Biochemist: A phenylalanine stands out on one strand of this site. What surrounds it? The target is the hemolysin-type calcium-binding region from Nostoc commune, and the binder is a 66-residue miniprotein.

Target: MALQATITSMGEDTDALFGLGGNDLLNGGTGKDTLYGGTGNDVFQFDSVSDSQPGLSRDIIKDFVGNGNLPGDRIDLSGIDANTNIAGDQAFTYIGSGAFTTAGQIRYSKDILQGNTDSNLSANFEIQLEGSPLLVASDIIV

Starting binder: DLFRNIRIRLQYSGDPEEFRILLRVIRELLRRRGSMTEAEFRRILERNFPEDAVRDLMPIYDFVMQ

Predicted starting complex, target first:
């Protein structure tokens, strides 16, 4: 069972979650969060587009290390419905760095992972992977 | 920034006594935010944690001091 604690200096302007050692499941919840997985093979879980909204409110993962089919960190987007126009829970399709063409796509360019869940063809959530690590489809749980 | 507030959330799956020590160390870092150096923080951690744990914990200093 994981031990958890929160320490604040005088309220909250800046928020960080540290998973430390071991294989952790990290969920920062809503609001802008800075996430550190630490050593181990960590899963960064996002349950709603509101967990990592586009722009200045996007979450930042400081130490993501993806490794494709080898052990490494992963981003879990399976809790987010990839297409809000269709009943049920749809899975995202990873399109590399391409432009959105339909709902249900995720893309990664430079250091920003973006997802589109509706017909507007713009990001409904964004996650920054600091350092521009390699990200392949097998690093993302959809 | 003199008015920047911070919140640190920790998730730890190891020994409860180690976690208690970590919380004390982080509270001390926050109390001495203006005077504790990176080297001093590292030395405190090295006295209490193995090298691989210290490596995982050093980013806390960077976050607090940015």
């Amino acid at each position: 069972m994981a031990l958890q604690a929160t320490i604040t200096s005088m309220g909250e302007d800046t928020d960080a979650l540290f998973g430390l050692g071991g294989n952790d499941l990290l969920n920062g919840g809503t609001g802008k969060d800075t996430l550190y997985g630490g050593t181990g093979n960590d899963v960064f879980q996002f349950d709603s587009v509101s967990d990592s909204q586009p722009g200045l409110s996007r979450d930042i993962i400081k130490d993501f290390v993806g490794n494709g089919n080898l052990p490494g960190d992963r981003i879990d987007l399976s809790g987010i419905d990839a297409n809000t126009n269709i009943a049920g829970d749809q899975a995202f399709t990873y399109i590399g760095s391409g432009a959105f063409t339909t709902a249900g796509q995720i893309r990664y360019s430079k250091d920003i992972l973006q997802g589109n869940t509706d017909s507007n063809l713009s990001a409904n959530f964004e996650i920054q992977l600091e350092g521009s690590p390699l990200l392949v489809a097998s690093d993302i749980i959809v | 920034d003199l008015f920047r507030n911070i919140r640190i959330r920790l998730q730890y799956s190891g020994d409860p006594e180690e976690f208690r020590i970590l919380l004390r160390v982080i509270r001390e870092l926050l109390r001495r935010r203006g005077s504790m150096t990176e080297a001093e923080f590292r030395r405190i951690l090295e006295r209490n944690f193995p090298e691989d744990a210290v490596r995982d914990l050093m980013p806390i200093y960077d976050f607090v001091m940015q």

Structural biologist: That is the target's Phe18. The binder's strand lies beside it, pairing with target strands on both sides, while the binder's first and third helices cover neighbouring side chains. Every structure and outcome here comes from computation, with no assay behind it.

Biochemist: In the first trial, does I8E make a better binder than the starting design?

Structural biologist: No, it is predicted to be a poorer one. The binder's Ile8 pairs its backbone with target Ile7 and rests against Phe18. With glutamate, no reliable binding arrangement emerges, probably because burying a charge beside that ring is costly. The starting sequence remains the working design.

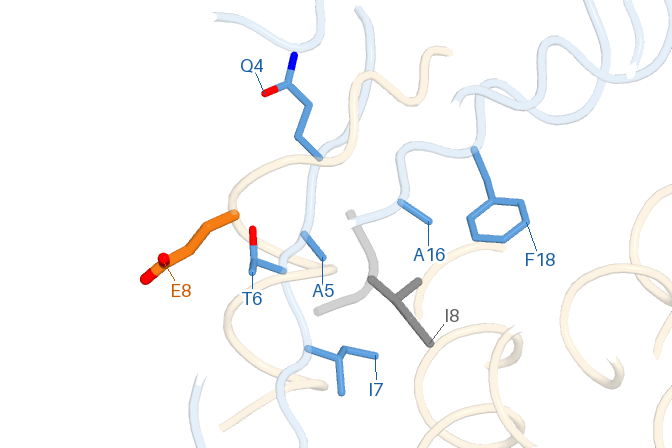
I8E laid onto the earlier pose near target Ile7, Ala16 and Phe18, with the old side chain gray, the new one orange and target residues blue. Here and below, any dashes link polar atoms that lie close in one sampled model; the description keeps to bonds found in a majority of the models.

Biochemist: Is I6V, on the same strand, harmful or helpful?

Structural biologist: Helpful, the prediction says, and it is kept. Both residues hydrogen-bond through their backbone to target Ser9, and both are branched in a way that suits a strand. Binder Asn5 loses a backbone bond to target Asp13, so the contacts don't explain the gain.

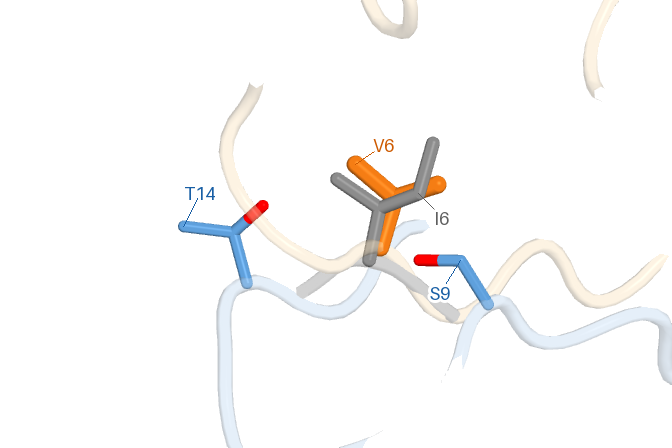
I6V with target Ser9 and Thr14.

Biochemist: Should S13T count as a gain-of-binding substitution?

Structural biologist: Yes, it gains predicted binding and joins the working design. In the loop after the binder's strand, Ser13 bonds to the backbone of target Gly21, whereas threonine only brushes Met1, Ala2 and Asp24. The benefit may be indirect: binder Asp56 now bonds to Gly21, and binder Asn5 to the backbone of target Glu12.

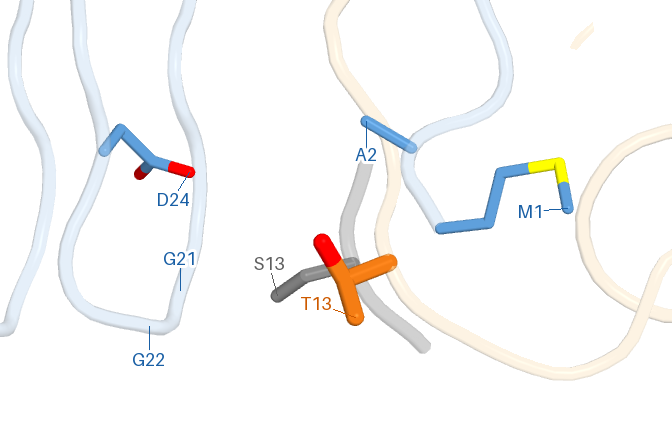
S13T with target Met1, Ala2, Gly21 and Asp24.

Biochemist: Is binding diminished by L10Y together with I26V?

Structural biologist: Yes, predicted binding falls sharply, and both are dropped. The binder's Leu10 pairs with target Ala5 and touches Phe18, while Ile26, in the first helix, meets target Ile7. The variant has no dependable placement on the target. Tyrosine may crowd the strand, or valine may leave a gap, but this trial cannot separate them.

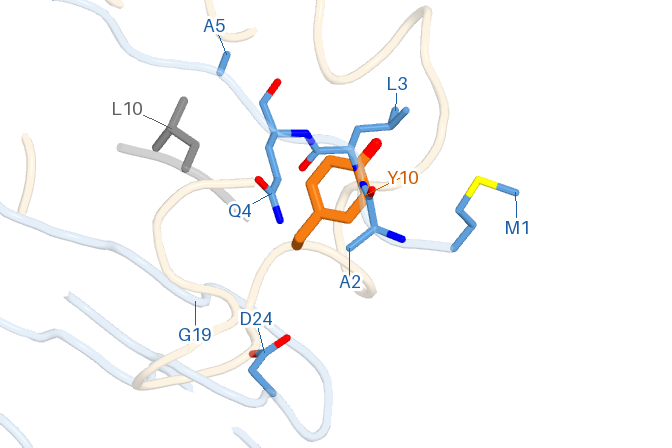
L10Y laid onto the earlier pose near target Leu3, Ala5, Gly19 and Asp24.

Biochemist: Does P16I with P59G improve on the working design?

Structural biologist: No, the pair is modelled as poorer, so both prolines stay. Pro16, in the binder's first helix, sits against target Leu3, and Pro59, in the third, against Tyr36. Their replacements only graze those partners, and binder Arg9 and Arg27 lose contact with target Gly28 and Ile7, respectively. The rigid rings may supply both shape and nonpolar surface, though neither substitution can be blamed individually.

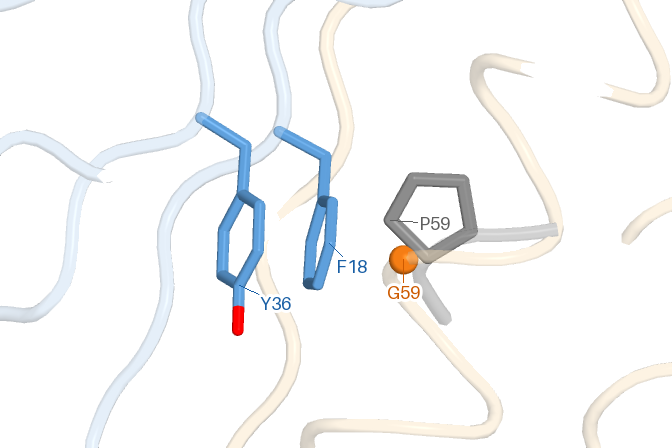
P59G with target Phe18 and Tyr36.

Biochemist: Does Y12H help or harm?

Structural biologist: It is predicted to harm, and is set aside. At the end of the binder's strand, Tyr12 pairs with target Leu3 and touches both that side chain and Leu20. Histidine keeps Leu3 but loses Leu20. Its smaller, more polar ring is plausibly a poorer partner for leucine.

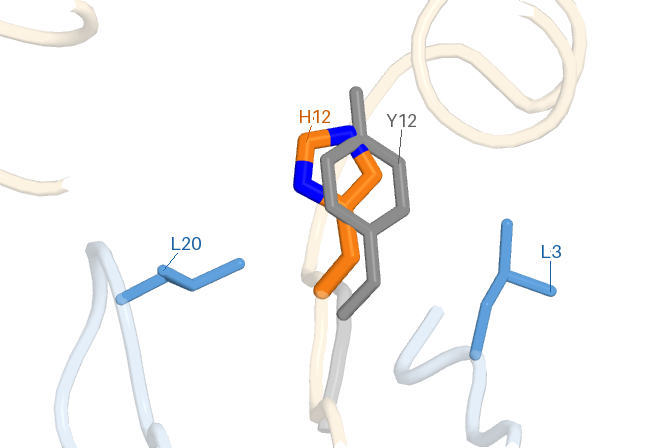
Y12H with target Leu3 and Leu20.

Biochemist: Is Y12H combined with L10I a gain-of-binding variant?

Structural biologist: No, it loses predicted binding, and the working design stands. The binder's Ile10 keeps leucine's contacts with target Ala5 and Phe18, while His12 again holds Leu3 without Leu20. Binder Arg27 also leaves target Ile7. Whatever isoleucine contributes, it does not make up for the histidine.

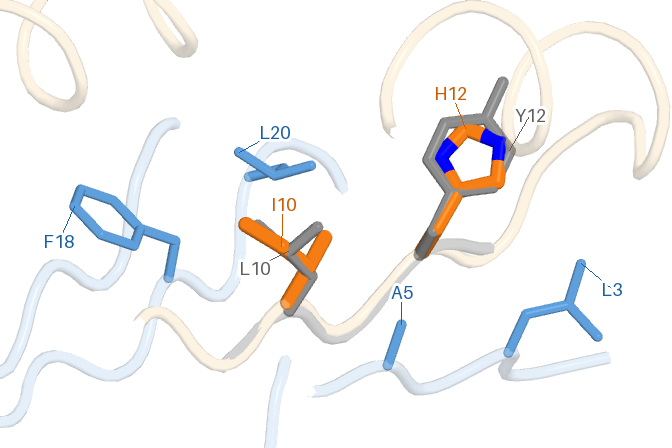
L10I and Y12H with target Leu3, Ala5, Phe18 and Leu20.

Biochemist: Does L10I with Y12F diminish binding?

Structural biologist: No, predicted binding is enhanced, and both carry forward. Ile10 behaves as before, and Phe12 holds target Leu3. Only position 12 differs from the previous variant, so phenylalanine is favored over histidine. Both lose Leu20, which points to the ring's nonpolar character as the likelier reason. The gain over the leucine and tyrosine version belongs to the pair.

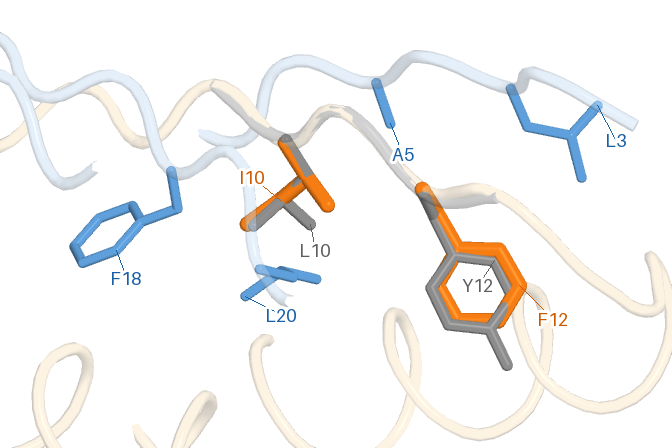
L10I and Y12F with target Leu3, Ala5, Phe18 and Leu20.

Biochemist: Would F12P make a better binder?

Structural biologist: No, a far poorer one by prediction, so Phe12 stays. Proline touches target Ala2 and Leu3, but the backbone bond to Leu3 is gone, and binder Pro16 and Phe19 lose that leucine too. Proline has no amide hydrogen to donate, which probably frays the strand pairing and unsettles the helix beside it.

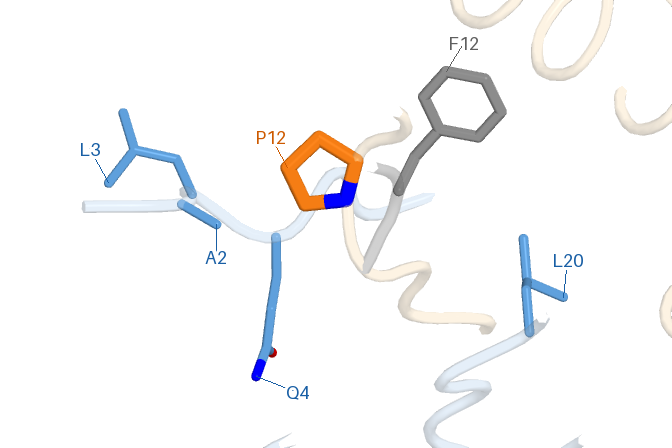
F12P with target Ala2, Leu3, Gln4 and Leu20.

Biochemist: Is T13H helpful or harmful?

Structural biologist: Helpful, according to the model, and it enters the working design. The binder's Thr13 only skims target Met1 and Ala2. Histidine settles against Ala2 and Gly22 and hydrogen-bonds to Asp24. A longer polar side chain seems to suit this spot because it can reach the carboxylate.

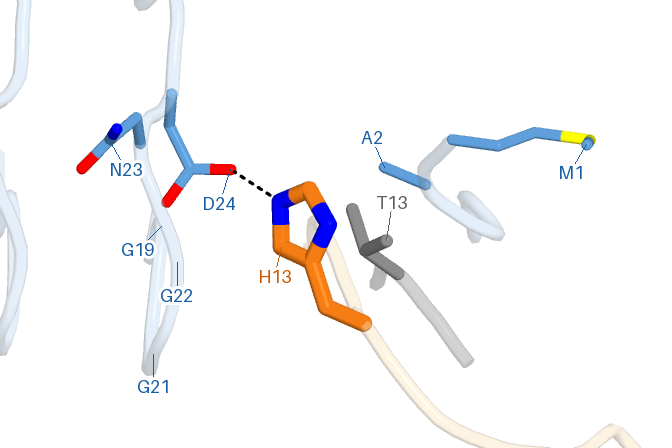
T13H with target Ala2, Gly22 and Asp24.

Biochemist: Does V25I gain binding?

Structural biologist: No, its predicted effect is about neutral, and valine stays. Neither residue at this position in the binder's first helix makes lasting contact with the target, so the extra carbon adds nothing evident to the interface.

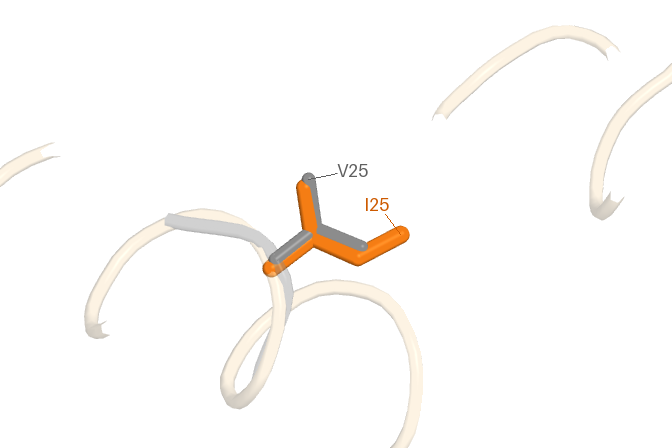
V25I, with no target residue close enough to draw.

Biochemist: Is binding reduced by D52E?

Structural biologist: No, computed binding is essentially undiminished, but no better, so aspartate remains. This substitution in the binder's third helix keeps the charge, and neither side chain steadily engages the target.

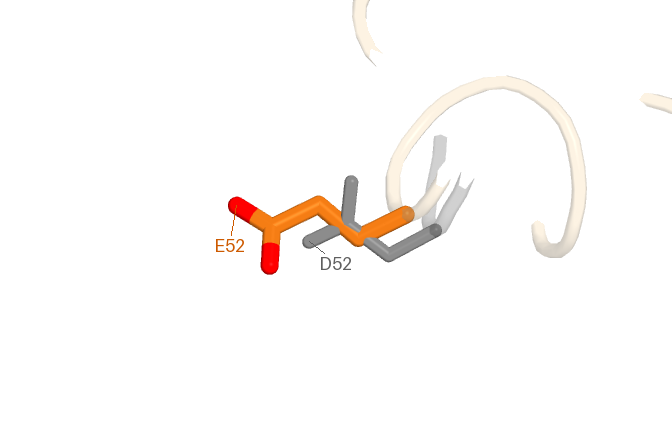
D52E, with no target residue near enough to show.

Biochemist: Is the F19L version better than the working design?

Structural biologist: No, they are predicted to be on par, and Phe19 is retained. From the binder's first helix, it covers target Leu3, Gln4 and Ala5. Leucine gives up Gln4 but keeps the other two, and binder Arg27 regains target Ile7. An aromatic ring appears dispensable if the replacement still spans the patch.

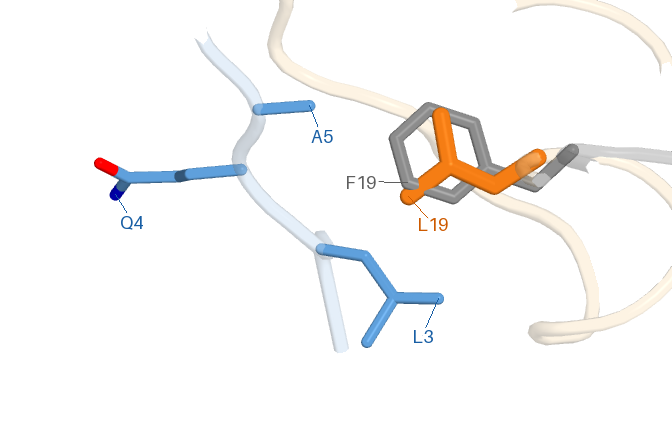
F19L with target Leu3, Gln4 and Ala5.

Biochemist: Do R7H and L23I together harm or help?

Structural biologist: They harm predicted binding, and neither is kept. Arg7, on the binder's strand, forms salt bridges with target Glu12 and Asp15. Histidine preserves the backbone pairing and hydrogen-bonds to Asp15, but the salt bridges disappear. In the first helix, Ile23 meets target Ala5 and Ile7 just as leucine does. The lost charge is the natural suspect, although the trial does not isolate it.

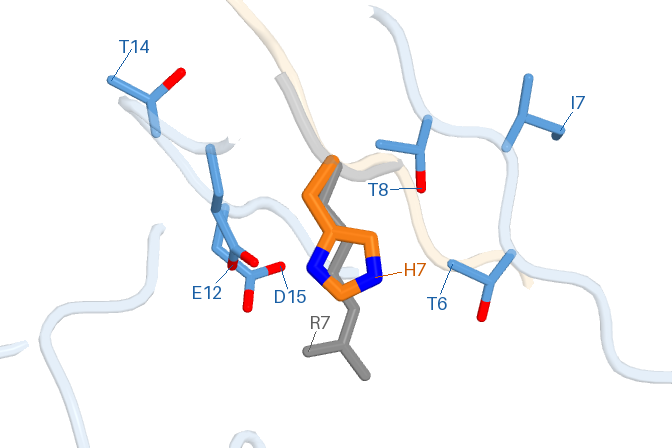
R7H with target Thr8, Glu12, Thr14 and Asp15.

Biochemist: Should F19V be considered a gain in binding?

Structural biologist: No, the predicted loss is large, and it is discarded. Of target Leu3, Gln4 and Ala5, valine reaches only Leu3. Binder Phe12 picks up target Leu20, while Asn5 and Asp56 lose contacts elsewhere. Since leucine is tolerated without Gln4, valine is probably too short to fill the space over Ala5. Its branching also suits a helix less well.

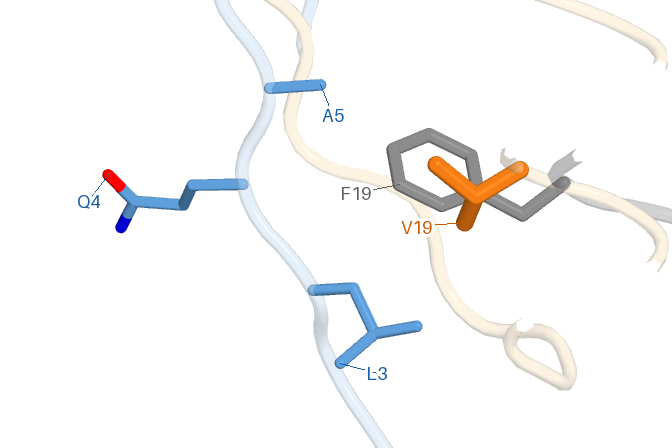
F19V with target Leu3, Gln4 and Ala5.

Biochemist: Does I60L weaken binding?

Structural biologist: Yes, it is expected to, so Ile60 stays. Both side chains reach target Phe18 from the binder's third helix. The contacts don't account for the difference, though the branch position may affect the fit against the ring.

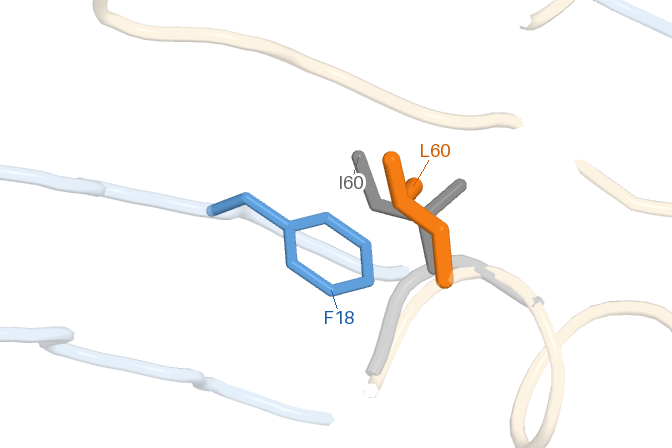
I60L with target Phe18.

Biochemist: Does D1R with A53L give a better binder?

Structural biologist: Yes, it is predicted to be better, and both are kept. The binder's first residue has no persistent target contact as aspartate or arginine. Ala53, in the third helix, has none either, but leucine reaches target Leu20, while binder His13 loses target Gly22. The added nonpolar contact is a plausible cause, yet the charge reversal could also matter on this acidic target.

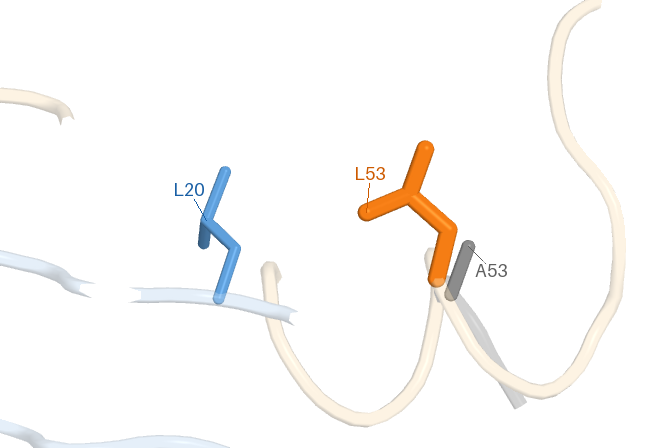
A53L with target Leu20.

Biochemist: Which design comes out best overall?

Structural biologist: That last one, carrying D1R, I6V, L10I, Y12F, S13H and A53L relative to the start. Its predicted binding is far better than the starting design's, and its interface is modelled with confidence.

Final binder: RLFRNVRIRIQFHGDPEEFRILLRVIRELLRRRGSMTEAEFRRILERNFPEDLVRDLMPIYDFVMQ

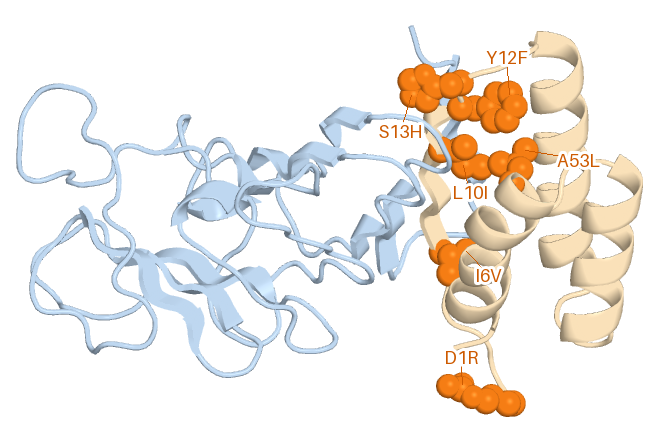
The whole final complex, with the target pale blue, the binder pale orange and side chains that differ from the start as orange spheres.

Biochemist: So what does this target want from a binder?

Structural biologist: The predictions favor a strand that pairs along both sides, from binder Asn5 to Phe12. Its nonpolar positions suit Val6, Ile8 against target Phe18, Ile10 near Leu20, and Phe12 against Leu3. The target's acidic residues take complementary partners: binder Arg7 for Glu12 and Asp15, Arg9 for Asp15 and Asp33, and His13 for Asp24. Arg9 is never varied, so its role rests on the modelled contacts.

The helices supply nonpolar cover. Binder position 19 favors phenylalanine or leucine, long enough to span target Leu3 and Ala5, with Pro16, Leu23 and Ile26 continuing the patch to Ile7. Binder Leu53 and Leu57 meet target Leu20, Pro59 meets Tyr36, and Ile60 and Phe63 meet Phe18, while Asp56 hydrogen-bonds to Gly21 and Thr39.

The predictions argue against glutamate at binder position 8, histidine or proline at 12, valine at 19 and leucine at 60. They also disfavor L10Y with I26V, P16I with P59G, and R7H with L23I, though only as pairs. Conservative substitutions away from the target, at 25 and 52, make little predicted difference.